The target was a SnoaL-like domain-containing protein from Actinomycetota, and the binder was a nanobody (VHH). The site comprised two helical stretches, a strand and nearby loops, mixing hydrophobic side chains with charged ones.

Target sequence: MASQNIEAIRACYAGFRDRDVEGILSGMHPDVEWVHPDGMAKYGLGGTKLGHAGIKEFLAHVPTVLGGMKLSPQEFIEQGDRVIVLGTREVTSRTGTTATLNFVHSWTMRDGRATRMEDIFDTVAFHELIES

Starting nanobody: QVQLVETGGGLVQPGGSLRLSCAASGFIFSNYVIGWARQVPGKGLEWVSYIYDPDTIYYQDSVKGRFTISRDNAKSTVYLQMNSLKPEDTAVYYCATVDPLLDPDGNNESWGQGTQVTVSS

The predicted pose of the binder on its target:
Amino acid sequence: MASQNIEAIRACYAGFRDRDVEGILSGMHPDVEWVHPDGMAKYGLGGTKLGHAGIKEFLAHVPTVLGGMKLSPQEFIEQGDRVIVLGTREVTSRTGTTATLNFVHSWTMRDGRATRMEDIFDTVAFHELIES
Amino acid sequence: QVQLVETGGGLVQPGGSLRLSCAASGFIFSNYVIGWARQVPGKGLEWVSYIYDPDTIYYQDSVKGRFTISRDNAKSTVYLQMNSLKPEDTAVYYCATVDPLLDPDGNNESWGQGTQVTVSS
Repeated sequence: MASQNIEAIRACYAGFRDRDVEGILSGMHPDVEWVHPDGMAKYGLGGTKLGHAGIKEFLAHVPTVLGGMKLSPQEFIEQGDRVIVLGTREVTSRTGTTATLNFVHSWTMRDGRATRMEDIFDTVAFHELIES
Repeated sequence: QVQLVETGGGLVQPGGSLRLSCAASGFIFSNYVIGWARQVPGKGLEWVSYIYDPDTIYYQDSVKGRFTISRDNAKSTVYLQMNSLKPEDTAVYYCATVDPLLDPDGNNESWGQGTQVTVSS
């Protein structure tokens, strides 16, 4: 049986798969921090976005940079209120080039909802894909 | 079937105003980013403005303060109020939708037929 935190995080990934933005947001605390590496700032996708509005801003901007993404979370490592998810994503540039890239999502949970998600990855590989 | 129908284009003098409308059907309107791109002669297609919700709006720098985007989800319609028009705003304006969650296997964008805006003395 999965823990409450792992079940909530799996539901968030299912929301990405099922194209259910409201389902994704329901797993997030209203003050959630949505964090991406500063190396993505060139594309308007770096740094910290705050709350549900911040997540929506991020999601609305992604299609101006990328042509596709499919997340494949593979390992869930839980300790206390933290869950580390390792996986791969199939990422497609706006010109149609596809690469499989690794990701790490660092989740912080409270009362079954996320207070922080930090996306950790090789930004050089991501830049090379975007520019391809 | 997704349909996007633009209206409101035309000929206007510099400094004038136009209001573009885009009526949408065939999808769940509130789930999509929707907005306006334009094809300026001799340039590629460029985003002018898009809106997800009232708190999530983008404007290209060249139109900030002059153009205002809004959406009416009950009418499945997006509007672009264009004030203080300049000759460089002359373009074909396209209404477009984009799925913010991106599907690697699907078309994430749908486009209208376009409406001509001409700013000329």

All structures and binding effects were calculated rather than measured. Numbering is sequential along each chain and follows no antibody scheme.

Initially, the binder's CDR3 set Leu101 against target Phe16, Arg19, Val21, Ile24 and Leu59, and Leu102 against target Val62, Pro63, Leu66 and Gly68. Binder Asp53, Asp99 and Glu109 formed salt bridges with target Lys56, Arg19 and Arg94, respectively. Each mutant carried one replacement in the binder.

## Mutant 1

The replacement p.Asp103Ser made no appreciable difference to predicted binding and was not kept. In CDR3, aspartate only grazed target Arg19 and Gly67, and serine stayed similarly peripheral, although binder Leu101 gained a backbone hydrogen bond to that arginine.

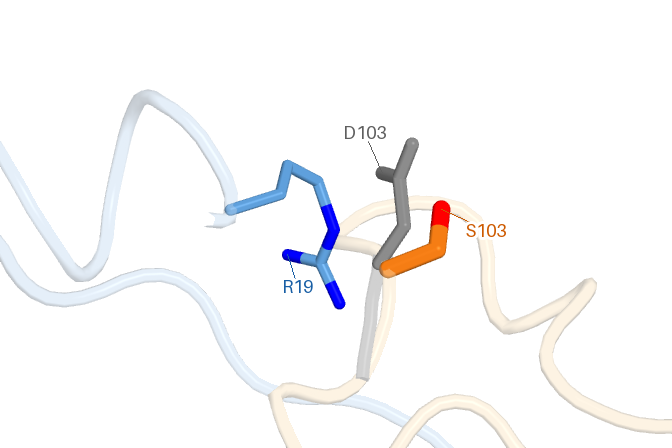
The p.Asp103Ser replacement, with the old side chain gray, the new one orange and target Arg19 blue. Here and below, any dashes link polar atoms that lie close in one sampled model; the text counts only contacts that most of the models share.

## Mutant 2

Next came p.Asp53Trp, which tended to leave modelled binding alone and was set aside. Tryptophan could not retain the CDR2 salt bridge to target Lys56, but the mutant's placement was too uncertain to show whether anything compensated.

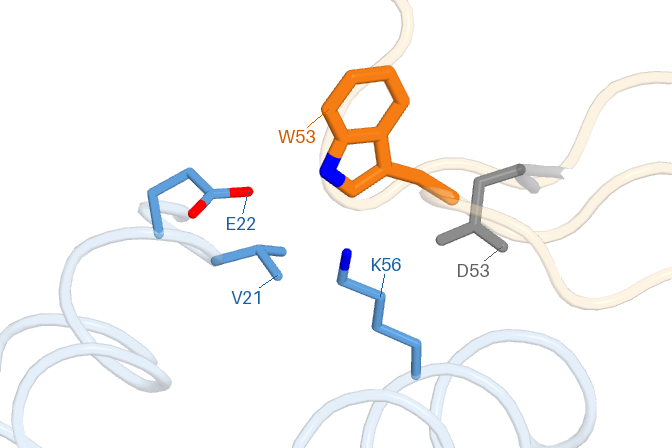
The p.Asp53Trp mutant laid onto the earlier pose, with target Val21, Glu22 and Lys56.

## Mutant 3

Between p.Leu101His and the best design so far, the predicted advantage lay with the latter. No reliable pose emerged, but polar histidine probably suited the hydrophobic patch around target Phe16, Ile24 and Leu59 less well than leucine.

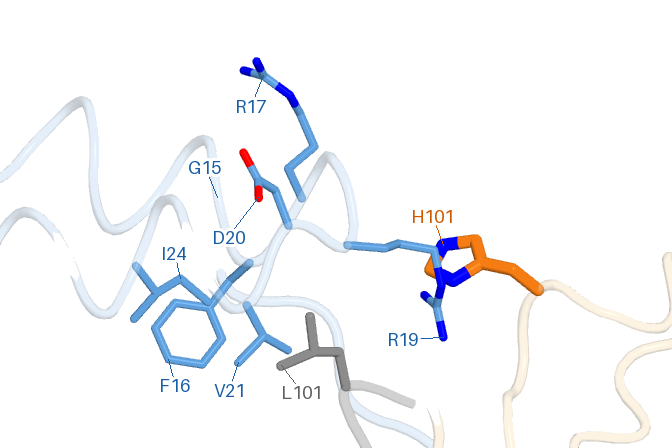
The p.Leu101His mutant overlaid on the earlier pose, with target Phe16, Arg19, Val21 and Ile24.

## Mutant 4

With p.Asp53Val, the nanobody was predicted to bind much as before, so the starting design stayed. Valine made no lasting contact in place of the salt bridge to target Lys56. Hydrogen bonds to target His61 and Arg19 and packing on Glu57 also disappeared, perhaps partly offset by a hydrogen bond from binder Trp47 to the target's Ala60 backbone.

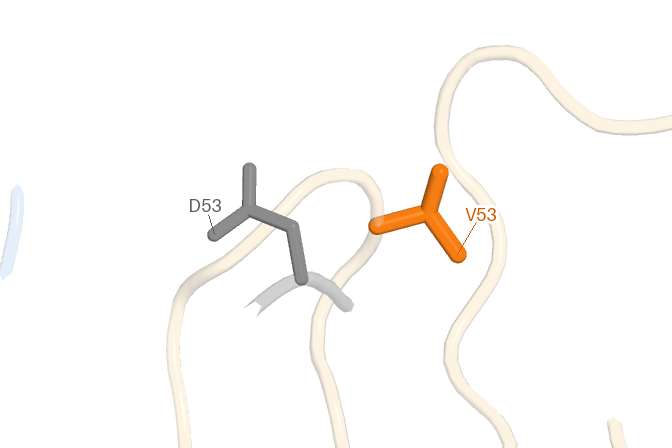
The p.Asp53Val replacement, with the old binder laid onto the new pose and no target residue close enough to draw.

## Mutant 5

The replacement p.Pro104Tyr tended to worsen computed binding and was dropped. Proline had rested against target Lys70, and its rigid ring may have helped shape CDR3. Tyrosine's contacts could not be established.

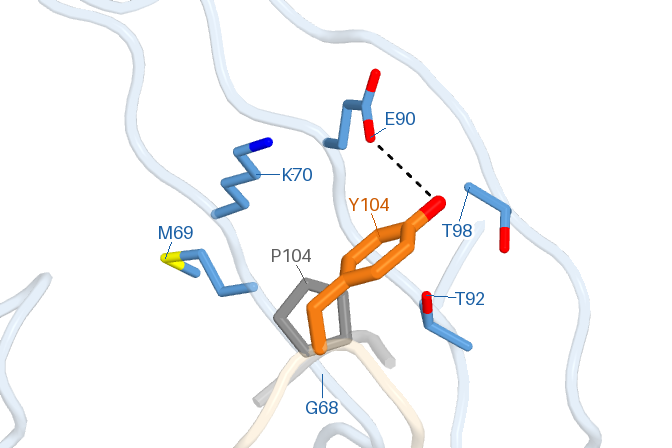
The p.Pro104Tyr replacement near target Gly68, Met69 and Lys70.

## Mutant 6

Against the best design so far, p.Pro100Met held a large predicted advantage and was carried forward. In CDR3, proline had packed only on target Leu59, whereas methionine also reached Val21 and Ala60. Its longer, flexible side chain plausibly filled hydrophobic space between the helices. Elsewhere, binder Asn31 gained packing on target Arg19, while binder Tyr52 and Thr56 lost theirs on target Ala60 and Glu57, respectively.

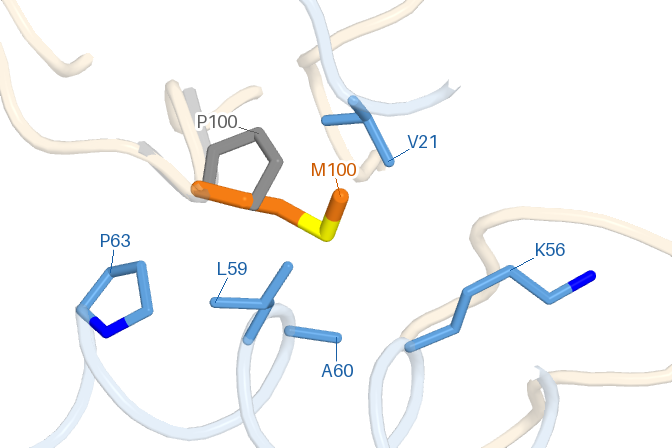
The p.Pro100Met replacement among target Val21, Lys56, Leu59 and Ala60.

## Mutant 7

Introducing p.Tyr52Asn made the nanobody bind far worse in the prediction. The CDR2 tyrosine had lain against target Lys56. Short, polar asparagine may have covered that lysine's hydrocarbon stem poorly, although no dependable structure was obtained.

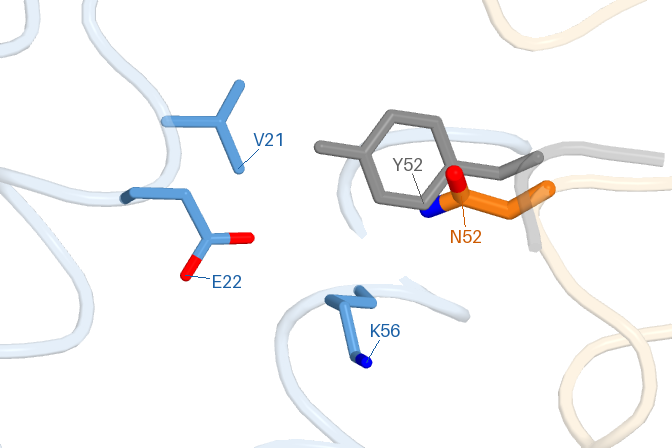
The p.Tyr52Asn mutant superposed on the earlier pose, with target Val21, Glu22 and Lys56.

## Mutant 8

Next was p.Leu101Trp, which sharply weakened predicted binding. The pose was unresolved, but the indole was possibly too bulky for the space leucine had occupied among target Phe16, Val21, Ile24 and Leu59.

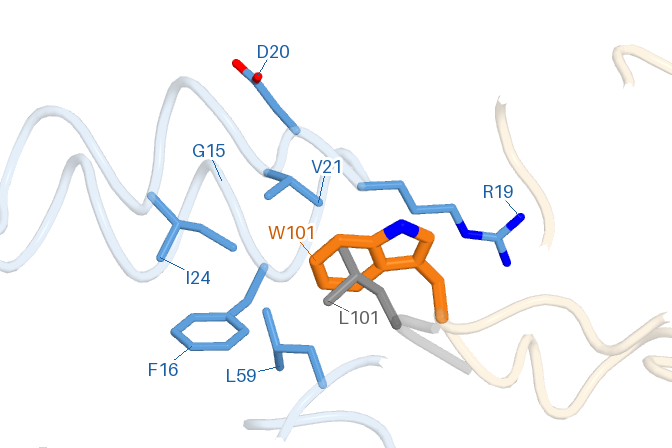
The p.Leu101Trp replacement with target Phe16, Val21, Ile24 and Leu59.

## Mutant 9

Comparing p.Tyr50Glu with the best design so far, the prediction strongly favored the existing design. This CDR2 tyrosine had packed on target Ala60 and Thr64 and hydrogen-bonded to His61. Glutamate could not be placed reliably, but presumably brought an unwelcome charge while removing the ring's packing surface.

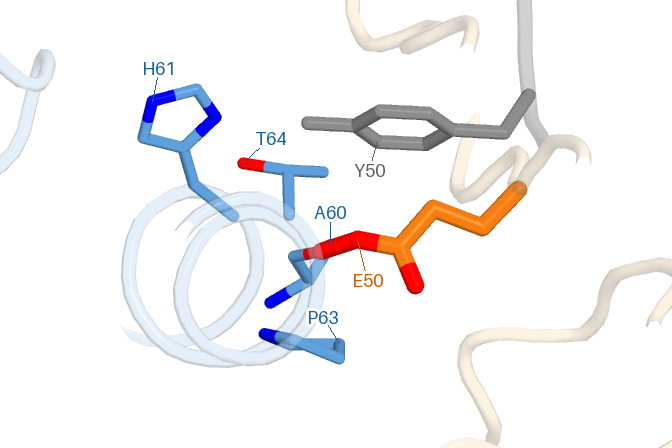
The p.Tyr50Glu replacement beside target Ala60, His61 and Thr64.

## Mutant 10

With p.Asn31Asp, the nanobody was expected to bind far worse. The CDR1 asparagine had packed on target Arg19, where a negative charge might have seemed complementary. The mutant's pose was uncertain, and the contacts did not explain the loss.

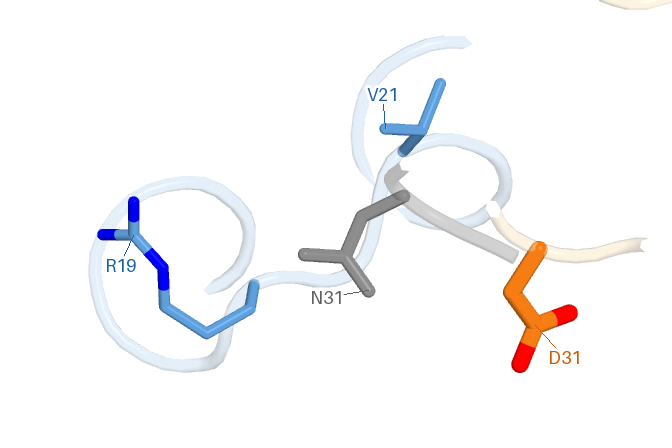
The p.Asn31Asp mutant laid onto the earlier pose, with target Arg19 and Val21.

## Mutant 11

The replacement p.Tyr50Phe tended to leave computed binding unchanged and was not adopted. Phenylalanine kept the packing on target Thr64 but lost that on Ala60 and the hydrogen bond to His61. Alongside the glutamate result, this suggested that the ring mattered more than its hydroxyl.

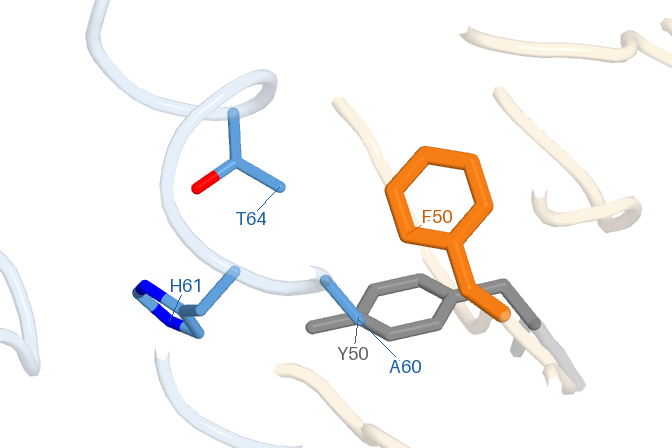
The p.Tyr50Phe replacement with target Ala60, His61 and Thr64.

## Mutant 12

Set against the best design so far, p.Tyr52Gln was at a large predicted disadvantage. Its geometry remained unclear, but glutamine, like the shorter asparagine, seemed a poor substitute for a ring lying against target Lys56.

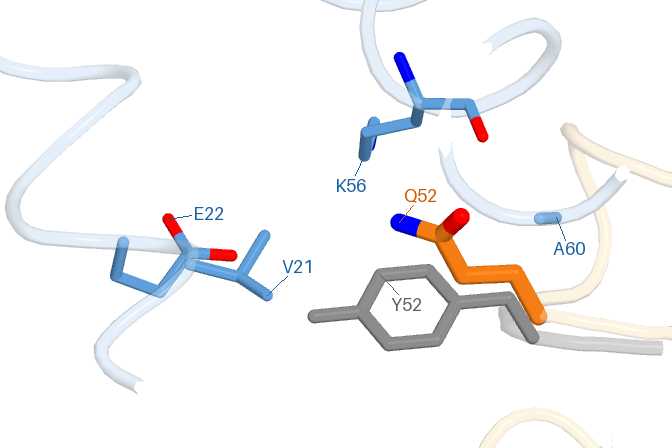
The p.Tyr52Gln mutant overlaid on the earlier pose, with target Val21, Lys56 and Ala60.

## Mutant 13

Introducing p.Asp53Asn made modelled binding far worse and yielded no trustworthy pose. It removed the charge paired with target Lys56, yet tryptophan and valine had done so without penalty. Those mutants lacked binder Met100, so the background may have mattered, but the salt bridge alone could not explain the difference.

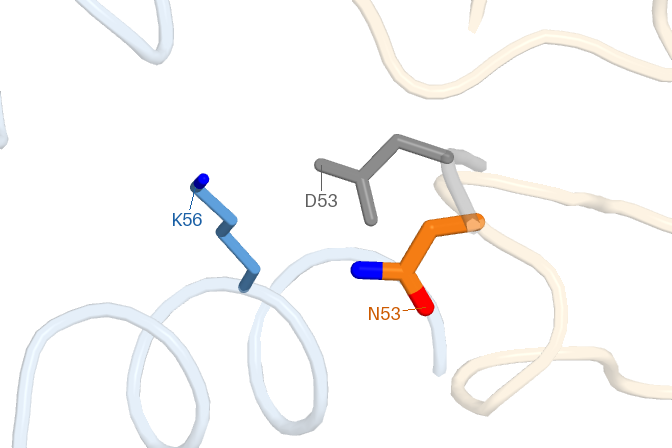
The p.Asp53Asn replacement beside target Lys56.

## Mutant 14

Then came p.Val98Trp, which improved predicted binding and was retained alongside Met100. In CDR3, valine had contacted only target Pro63. Tryptophan kept that contact, extended to Thr64 and hydrogen-bonded to the Ala60 backbone. The indole's broad face and NH donor apparently outweighed the loss of packing on target Arg19 and Gly67 by binder Asn31 and Leu102, and of binder Asn108's hydrogen bond to that glycine.

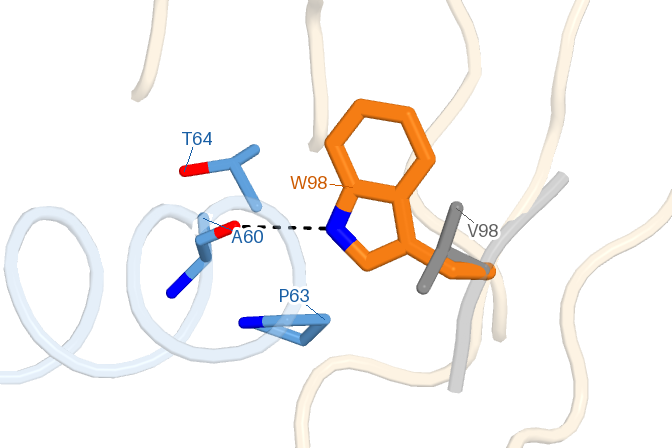
The p.Val98Trp replacement with target Ala60, Pro63 and Thr64.

## Mutant 15

In predicted binding, p.Leu101Val tied with the best design so far, and leucine stayed. Valine still packed on target Phe16 and Arg19 but lost Val21, Ile24, Leu59 and the backbone hydrogen bond to Arg19. Renewed packing of binder Leu102 on target Gly67 may have compensated in part.

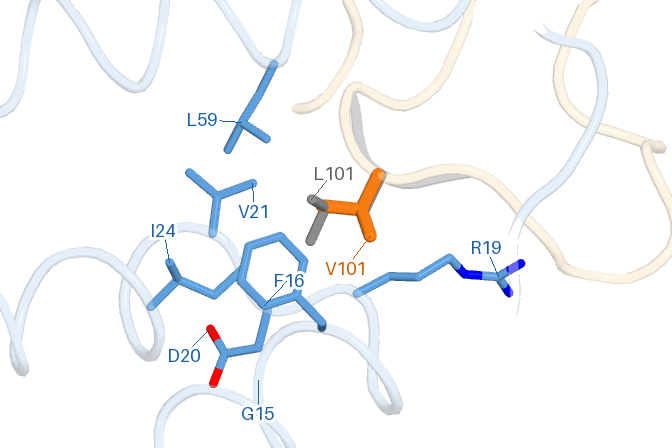
The p.Leu101Val replacement among target Phe16, Arg19, Val21, Ile24 and Leu59.

## Mutant 16

With p.Tyr52Leu, the nanobody was computed to bind about as well, and tyrosine was kept. Leucine preserved the packing on target Lys56, although binder Met100 lost its contact with target Ala60. Given the two amide results, nonpolar surface appeared more important here than aromaticity.

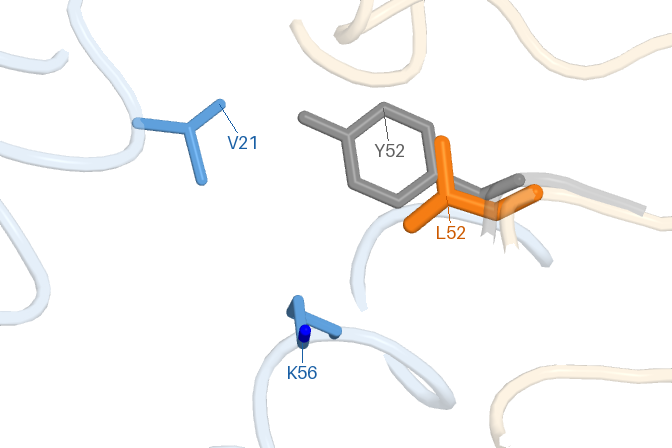
The p.Tyr52Leu replacement near target Val21 and Lys56.

## Mutant 17

The replacement p.Leu101Phe tended to leave predicted binding alone and was not taken forward. Phenylalanine reproduced leucine's contacts, including the backbone hydrogen bond to target Arg19, and binder Leu102 regained packing on target Gly67. The patch seemed to accept a single nonpolar ring without rewarding it.

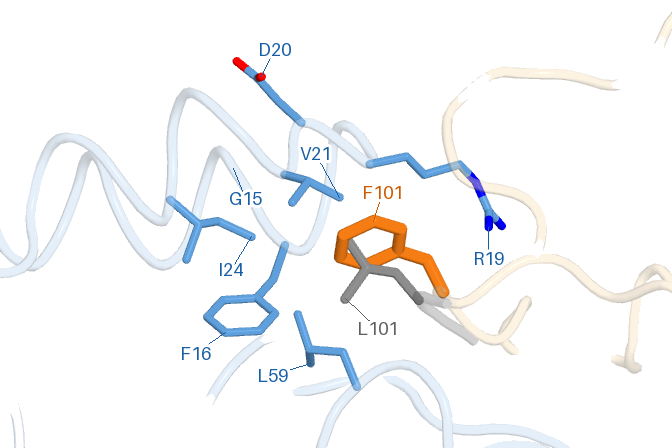
The p.Leu101Phe replacement with target Phe16, Arg19, Val21, Ile24 and Leu59.

## Mutant 18

Between p.Val33Thr and the best design so far, the computed advantage went to the latter. The CDR1 valine had packed on target Ala60, which threonine scarcely reached. As the two are similar in size, the new hydroxyl probably suited alanine's methyl group poorly.

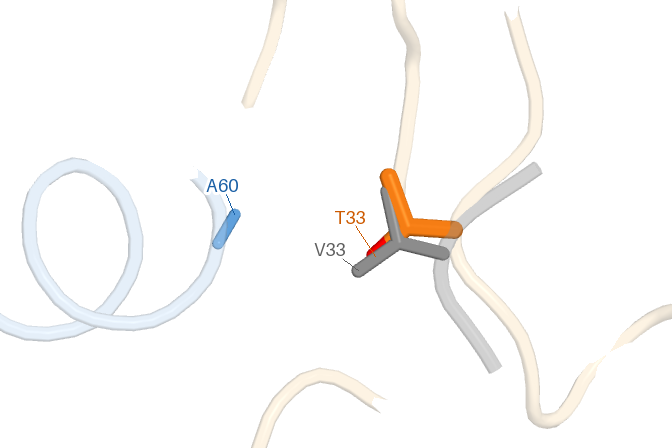
The p.Val33Thr replacement beside target Ala60.

## The resulting design

The best design overall was p.Pro100Met + p.Val98Trp, which had a confidently modelled interface and was predicted to bind far better than the starting nanobody.

Final sequence: QVQLVETGGGLVQPGGSLRLSCAASGFIFSNYVIGWARQVPGKGLEWVSYIYDPDTIYYQDSVKGRFTISRDNAKSTVYLQMNSLKPEDTAVYYCATWDMLLDPDGNNESWGQGTQVTVSS

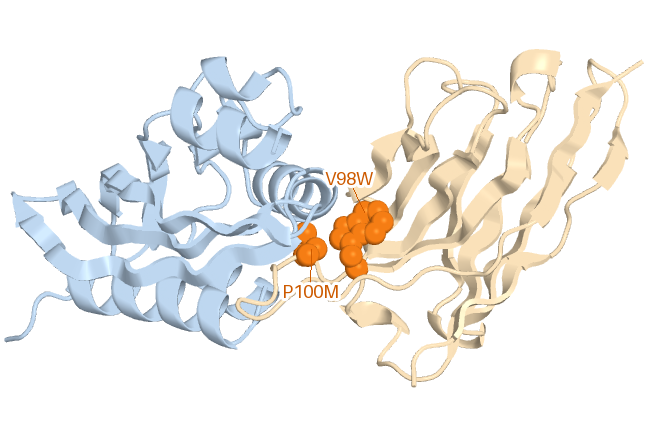
The final complex, with the target pale blue, the binder pale orange and the side chains of p.Pro100Met + p.Val98Trp as orange spheres.

The predictions favored a binder whose CDR3 covered the target's helices broadly, with tryptophan at 98 for packing and a hydrogen bond, methionine at 100 for hydrophobic reach, and leucine, valine or phenylalanine at 101. In support, they favored an aromatic ring at 50, tyrosine or leucine at 52, and valine at 33. Binder Leu102 and the salt bridges of Asp99 and Glu109 persisted but were never tested.

The predictions disfavored histidine or tryptophan at binder position 101, amides at 52, glutamate at 50, threonine at 33, aspartate at 31 and tyrosine at 104. Aspartate at 53 was replaceable in the starting design, but was strongly preferred to asparagine in the design carrying Met100.